Student: Which surface of the target does this antibody cover?

Tutor: It covers a patch of loops, strands and a little helix on a YopX protein domain-containing protein from Pseudomonadota, where acidic and aromatic side chains surround exposed backbone. All structures and outcomes here are model predictions, untested by experiment.

Student: The target sequence is: MKPDEFLSSIYLGDRACKAVVLDGWKGEVKIQMNAVSRLRGGIWNYEEDIDDGFLVFEGVDHISFDPPGRLLNDEFGVVEFLGYDGDRFTVVMEIGSGYELGDYVNVKTTIRAKAVAIERPGEEGARIRD

The starting Fv is: VH: QVQLVQSGAEVKKPGASVKVSCKASGYTFTLFGMNWVRQAPGQGLEWMGEITPKTGQTYYDEKFQGRVTMTRDTSISTAYMELSRLRSDDTAVYYCARPFSPPGFSFLYWGQGTTVTVSS VL: DIQMTQSPSFLSASVGDRVTITCRASQSIYSELAWYQQKPEKAPKRLIYKASSLKSGVPSRFSGSGSGTEFTLTISSLQPEDFATYYCQQLYDISRTFGQGTKLEIK

Co-folded model of the target and the binder:
């Protein structure tokens, strides 16, 4: 499945980022979600839900956070696929960050990657790409 | 920052209509559905409906179908909820609300509420 | 519409108590549920979404659990500021139905 189609099939409503893993040696960024849910053609298949699943970006050569210096620990917002530059695509994801009540920041997270997949917790390397 | 500012309190007689406004700021108004939730005195929360500001498409809860009309003016980033044929049990605080993400159903951002009193 | 039923409707408790509030759905909503806290004359504040995901900045004494049709909100050691009304909301169906509320008062 193409990255833009794959990303659009991931339901982000009422879903949160739990952790971000930056693996420099593998060139990978993993975003752990409280649930990875699939919405294929407007149809949600609960059997595909993965609690604490990972959204995995492969062949990553750029990641940035605006504003910088915040831990991403809350809800996903607007996600925008910016298209390709060569064999890498760029996606911008708004992800919430907060530490105290009433102090909530929307962090624009930019990733440039060659591919994207889903991975179950505890099943490193077993990637879902369809 | 995201703000939702509602119009002021209203007193109406049975059979009248009321129109409550909700002015949005701090975000792109057309990217998110605007929701309306009411709460009668001493009672719980009731979701009334949603309007999609880009298209004007509406979704109403069946309890309000035929009496509620939701509209918006994208030029001033304002949503409206109108409830017709008012009854005394329509006395409530009316809130506008928005999720954090466009497809979300839970509400992070709320207006301050508009008290509507229906009495003879 | 999916009906959401909370119990108890009214609860009296002391500071330091462990409090449990239950929400039951008329059909499976999987884990698609939020919890809100509302204080008098204030708009509701979302505490939990997706049944157990704690909103950032919400005290860790709050926790949510459950799936399918049965859900709980637990306050592990009640604080004075926790006296409020609590609502569940299903996030599964377009009707976005709220429970009727649980009022938590000081004993």
């Amino acid at each position: 499945m193409k990255p833009d189609e794959f990303l659009s099939s991931i339901y982000l409503g009422d879903r949160a980022c739990k952790a971000v893993v930056l693996d420099g040696w593998k060139g990978e960024v993993k975003i752990q979600m409280n649930a990875v849910s699939r919405l294929r053609g407007g149809i949600w298949n609960y059997e595909e839900d993965i609690d604490d699943g990972f959204l995995v970006f492969e062949g990553v050569d750029h990641i940035s956070f605006d504003p910088p210096g915040r831990l991403l620990n809350d809800e996903f917002g607007v996600v925008e696929f910016l298209g390709y530059d060569g064999d890498r695509f760029t996606v911008v994801m708004e992800i919430g960050s907060g530490y105290e009540l009433g102090d909530y920041v929307n962090v624009k997270t930019t990733i440039r990657a060659k591919a994207v997949a889903i991975e179950r917790p505890g099943e490193e390397g077993a990637r879902i790409r369809d | 920052q995201v703000q939702l500012v509602q119009s002021g309190a209203e007193v109406k007689k049975p059979g009248a209509s009321v129109k409550v406004s909700c002015k949005a700021s701090g975000y792109t108004f057309t990217l998110f559905g605007m929701n309306w939730v009411r709460q009668a005195p001493g009672q719980g929360l009731e979701w009334m409906g949603e309007i999609t500001p880009k298209t004007g498409q509406t979704y109403y809860d069946e309890k309000f179908q035929g009496r509620v009309t939701m509209t918006r003016d994208t030029s001033i980033s304002t949503a409206y909820m109108e409830l017709s044929r008012l009854r005394s049990d329509d006395t409530a605080v009316y809130y506008c609300a928005r999720p954090f993400s466009p497809p979300g159903f839970s509400f992070l951002y709320w207006g301050q509420g508009t008290t509507v009193t229906v009495s003879s | 519409d999916i009906q959401m039923t909370q119990s108890p409707s009214f609860l009296s408790a002391s500071v330091g108590d462990r409090v449990t509030i239950t929400c039951r759905a008329s059909q499976s909503i999987y884990s698609e549920l939020a919890w809100y806290q509302q204080k008098p004359e204030k708009a509701p504040k979302r505490l939990i979404y997706k049944a157990s995901s704690l909103k950032s900045g919400v005290p860790s004494r709050f926790s949510g659990s459950g799936s399918g049709t049965e859900f709980t909100l637990t306050i592990s050691s009640l604080q004075p500021e926790d006296f409020a009304t609590y609502y569940c909301q299903q996030l599964y169906d377009i009707s976005r139905t709220f429970g009727q509320g649980t009022k938590l008062e000081i004993k």

How do we name the residues?

Tutor: Binder residues carry HC or LC, for heavy or light chain, and unprefixed residues are the target's. Numbering runs sequentially along each chain, without an antibody scheme.

Student: Round one is LC Y49G + LC Y92F. Framework LC Tyr49 lies against Asp14, Ala16 and Glu75 and hydrogen-bonds to Asp74, while LC Tyr92 in CDR-L3 touches Trp44. What happens?

Tutor: Predicted binding is greatly reduced, and no reliable pose emerges. Losing the well-connected LC Tyr49 ring is a plausible cause, but the two changes cannot be separated.

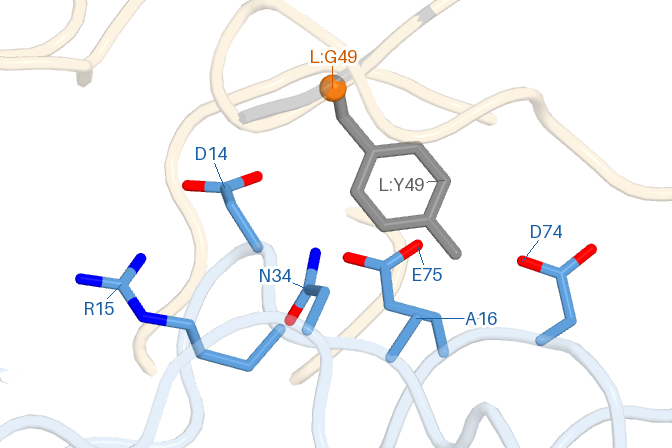
LC Y49G on the earlier pose near Asp14, Ala16, Asp74 and Glu75, with the old side chain gray, the new residue orange and target residues blue. Throughout, dashed lines are the polar contacts of just the one model drawn; the text goes by what most predictions agree on, which may be fewer bonds.

Student: What about HC F105R? In CDR-H3, HC Phe105 hydrogen-bonds to Asp14 through its backbone.

Tutor: This variant is more likely to bind, by the model, and becomes the incumbent. The backbone bond stays, LC Lys55 gains a salt bridge to Glu75, and LC Ser56 meets Tyr104. Arginine forms no salt bridge itself, but its charge may suit the acidic surroundings.

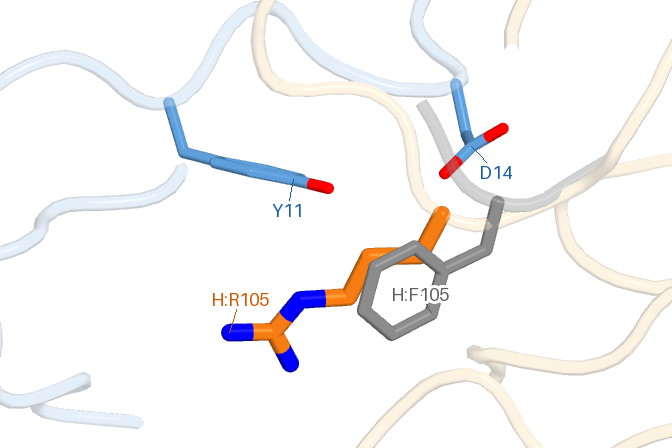
HC F105R beside Tyr11 and Asp14.

Student: In the same loop, HC Pro103 rests on Tyr11 and Gly13, its backbone bonded to Tyr11. How does HC P103V fare?

Tutor: Predicted binding drops sharply. The valine sits against Asp74 and Gly98 instead, and LC Ser56 loses its bond to the Gly98 backbone. Branching close to the main chain may disfavor the loop's earlier placement.

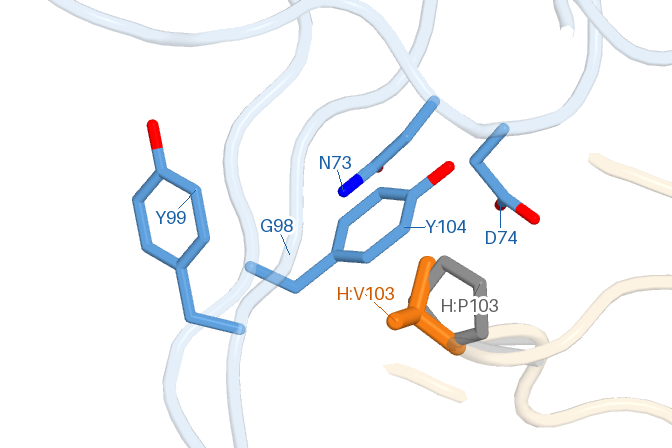
HC P103V near Asp74 and Gly98, with the old binder overlaid on the new pose.

Student: And HC P103E, replacing that same proline on Tyr11 and Gly13?

Tutor: Predicted binding is essentially unchanged, so the incumbent stays. Glutamate keeps both interactions with Tyr11 and bonds to the Leu12 backbone, while LC Lys55 loses its Glu75 bridge and Tyr104 hydrogen bond. Holding Tyr11 seems to matter more than having proline.

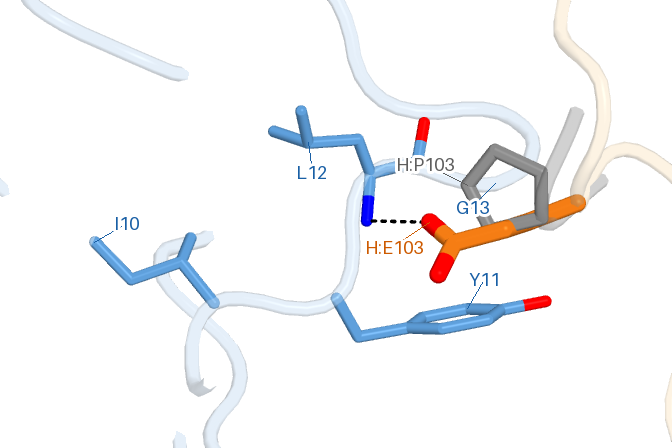
HC P103E beside Tyr11, Leu12 and Gly13.

Student: LC Lys55 in CDR-L2 pairs with Asp74 and Glu75, and both touches and hydrogen-bonds to Tyr104. What does LC K55V do?

Tutor: It makes binding far less likely, by the model. Valine finds no lasting contact, and neighboring LC Ser56 loses its bonds to Asp74 and Gly98. A short, uncharged side chain probably cannot secure this loop on the acidic patch.

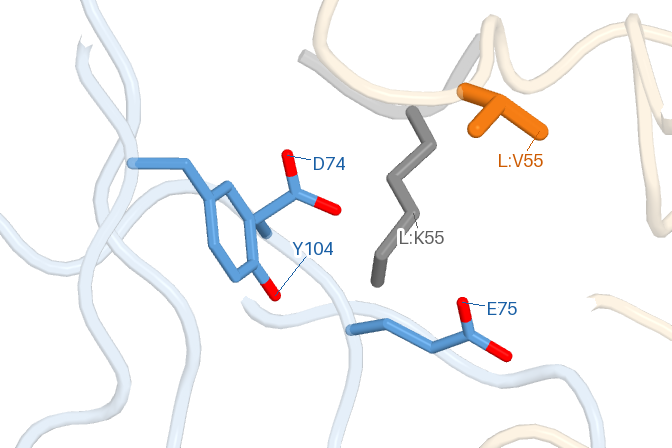
LC K55V with Asp74, Glu75 and Tyr104.

Student: Next is HC F100R, in CDR-H3. The ring of HC Phe100 lies across Glu75, Phe76, Gly77 and Tyr104.

Tutor: The model finds binding about equally likely, and phenylalanine stays. Arginine hydrogen-bonds to Tyr104, Asn106 and the Glu75 backbone. Those bonds may offset the loss of ring packing and of the bridge from LC Lys55 to Glu75.

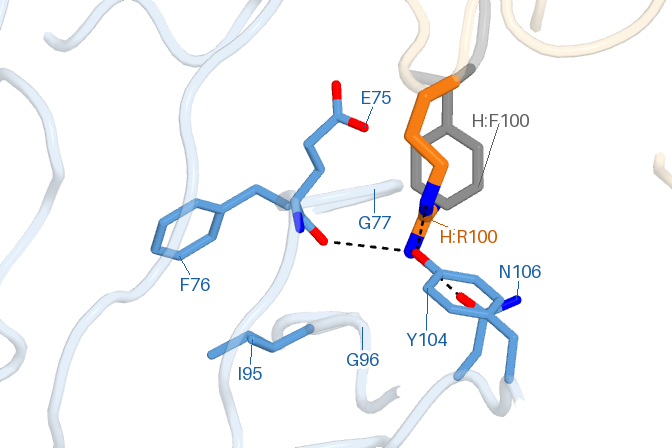
HC F100R among Glu75, Phe76, Tyr104 and Asn106.

Student: What of HC F100R + LC E32Q? Besides that ring, it replaces LC Glu32 in CDR-L1, which forms a salt bridge with Arg15 and touches Trp44.

Tutor: Predicted binding is much reduced. The antibody docks differently, with HC Arg100 pairing with Asp14 near the like-charged Arg15, and LC Gln32 only grazing Tyr104 and Asn106. Since HC F100R alone is tolerated, suspicion falls on LC E32Q or the combination.

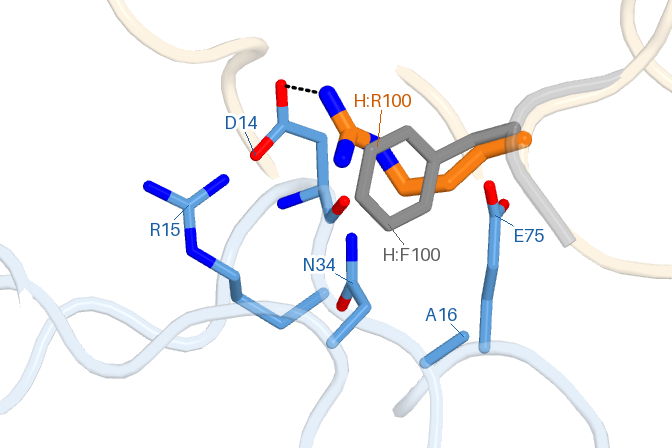
HC F100R near Asp14, Arg15 and Glu75, with the old binder overlaid on the new pose.

Student: HC S101Q + HC R105I alters two CDR-H3 residues. HC Ser101 sits against Gly77, and HC Arg105 has its backbone bond to Asp14.

Tutor: The pair is far less likely to bind, by the model, which cannot place it with confidence. Glutamine might crowd Gly77, or isoleucine might distort the loop, but neither effect is isolated.

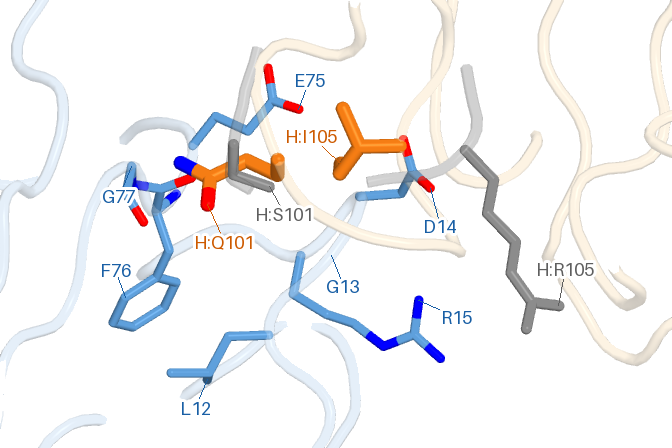
HC S101Q + HC R105I on the earlier pose, near Asp14, Glu75 and Gly77.

Student: And HC R105M alone, at that Asp14 contact?

Tutor: Predicted binding falls steeply. Methionine holds no stable contact, the pose shifts, and LC Lys55 leaves Tyr104. Lost charge may contribute, but uncharged phenylalanine keeps the Asp14 bond, so charge is not the whole explanation.

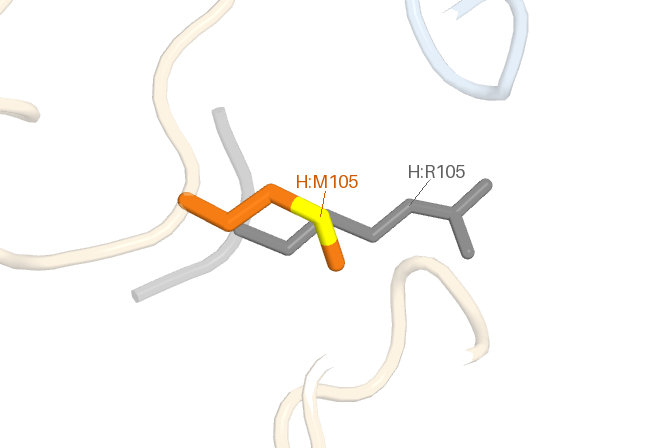
HC R105M, with the old binder overlaid on the new pose.

Student: LC Tyr30 in CDR-L1 leans on Tyr46. What follows from LC Y30Q?

Tutor: A large reduction in predicted binding. Glutamine does not settle against the target, and LC Ser56 loses its Gly98 bond. Contact between the aromatic rings probably steadies this edge of the interface.

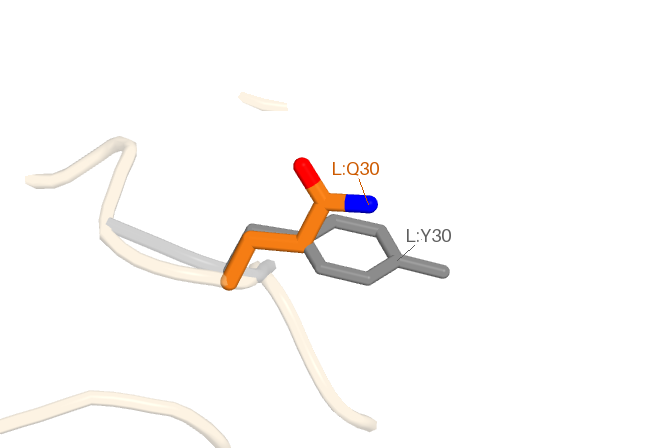
LC Y30Q, with the old binder overlaid on the new pose.

Student: The next round is HC P103E + LC S53T. HC Pro103 touches Tyr11 and Gly13, and LC Ser53 in CDR-L2 hydrogen-bonds to Asn34.

Tutor: Predicted binding is improved, and both changes join HC F105R in the incumbent. HC Glu103 again bonds to Tyr11 and Leu12, LC Thr53 keeps Asn34, and LC Tyr49 gains a bond to the Glu75 backbone. HC P103E alone is neutral, which points to threonine, by itself or with the glutamate. Its extra methyl may steady CDR-L2.

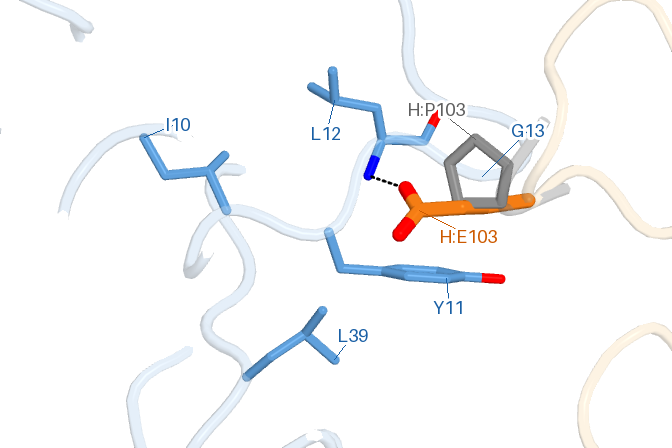
HC P103E with Tyr11, Leu12, Gly13 and Leu39.

Student: HC Ser106 in CDR-H3 bonds to Asp14 through both backbone and side chain. How does HC S106R compare?

Tutor: By the model, it is much less likely to bind. Arginine keeps the backbone bond and forms salt bridges with Asp14 and Glu75, but LC Tyr49 and LC Ser56 lose their bonds to the Glu75 and Gly98 backbones. Its bulk may disturb the neighbors more than the charge pairing repays.

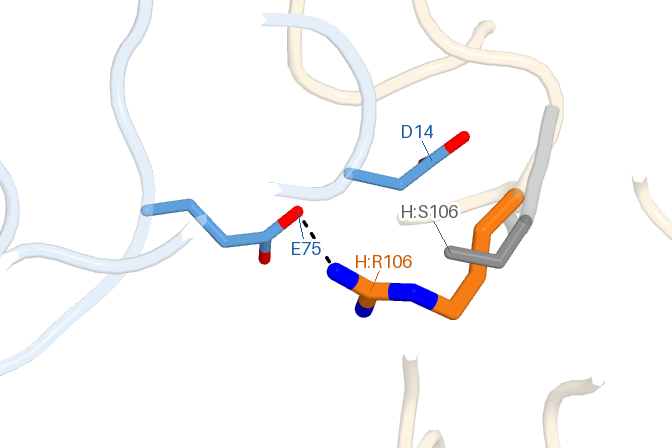
HC S106R beside Asp14 and Glu75.

Student: LC E32R reverses the charge of the glutamate that pairs with Arg15 and touches Trp44. What is the result?

Tutor: Predicted binding is reduced. Arginine still touches Trp44 and hydrogen-bonds to Tyr11 and Tyr46, but the salt bridge is gone. The new bonds probably compensate only partly for putting a positive charge near Arg15.

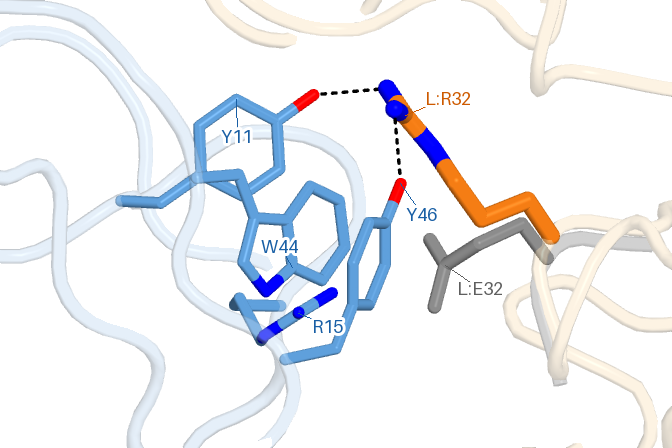
LC E32R among Tyr11, Arg15, Trp44 and Tyr46.

Student: And LC L91Q, where the CDR-L3 leucine rests against Asp14?

Tutor: Predicted binding stays about level, and leucine is retained. Glutamine rests on Asp14 too, and LC Lys50 picks up Ala35. This contact apparently does not require a hydrophobic side chain.

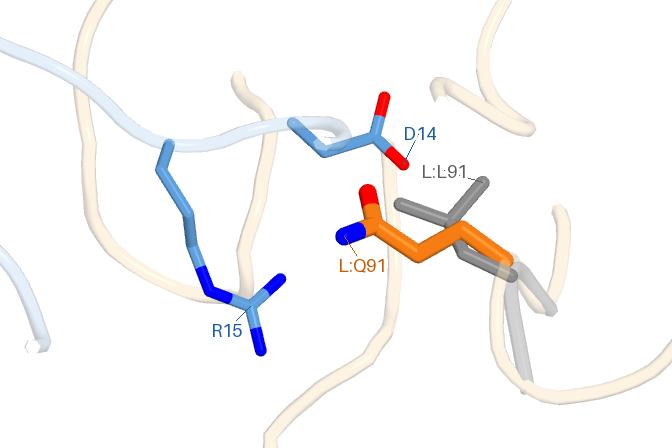
LC L91Q beside Asp14 and Arg15.

Student: What about HC S106R + LC Y30F, replacing the serine bonded to Asp14 and the tyrosine against Tyr46?

Tutor: Binding becomes far less likely, by the model, with no dependable pose to inspect. HC S106R is already very costly alone and may suffice to explain this, so the value of the tyrosine hydroxyl remains unknown.

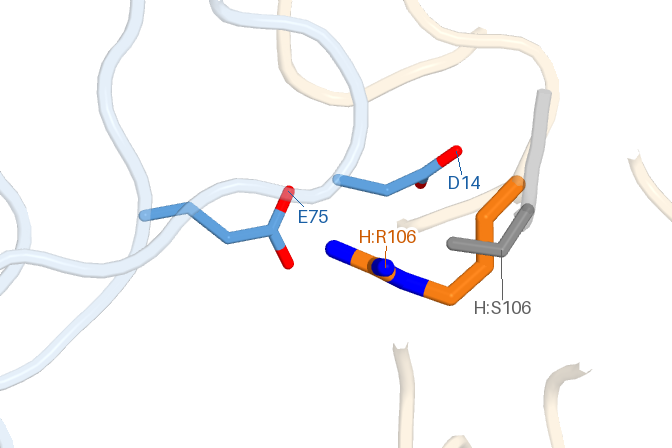
HC S106R with Asp14 and Glu75.

Student: Which design comes out best overall?

Tutor: The incumbent carrying HC P103E + HC F105R + LC S53T. Its predicted binding is greatly improved over the start, and its interface is modelled with confidence.

Its sequence is: VH: QVQLVQSGAEVKKPGASVKVSCKASGYTFTLFGMNWVRQAPGQGLEWMGEITPKTGQTYYDEKFQGRVTMTRDTSISTAYMELSRLRSDDTAVYYCARPFSPEGRSFLYWGQGTTVTVSS VL: DIQMTQSPSFLSASVGDRVTITCRASQSIYSELAWYQQKPEKAPKRLIYKASTLKSGVPSRFSGSGSGTEFTLTISSLQPEDFATYYCQQLYDISRTFGQGTKLEIK

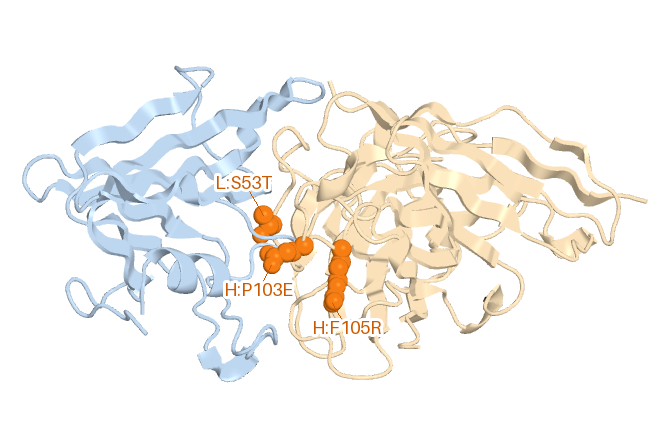
The whole final complex, with the target pale blue, the binder pale orange and side chains that differ from the start as orange spheres.

Student: So what does this target want from a binder?

Tutor: The predictions favor a CDR-H3 whose backbone bonds to Tyr11 and Asp14, with proline or glutamate at HC 103, arginine at HC 105 and a small serine at HC 106. HC 100 accepts phenylalanine or arginine, and LC 91 leucine or glutamine.

On the light chain, they favor complementary charges, LC Lys55 at Asp74 and LC Glu32 at Arg15, plus the LC Tyr30 ring against Tyr46. LC Thr53 is favored alongside HC Glu103. LC Tyr49 looks worth keeping, though that evidence comes from a paired change.

They argue against valine at HC 103 or LC 55, methionine at HC 105, glutamine at LC 30, and arginine at LC 32 or HC 106. Even on this acidic surface, added positive charge seems to help only where it fits the surrounding hydrogen bonds.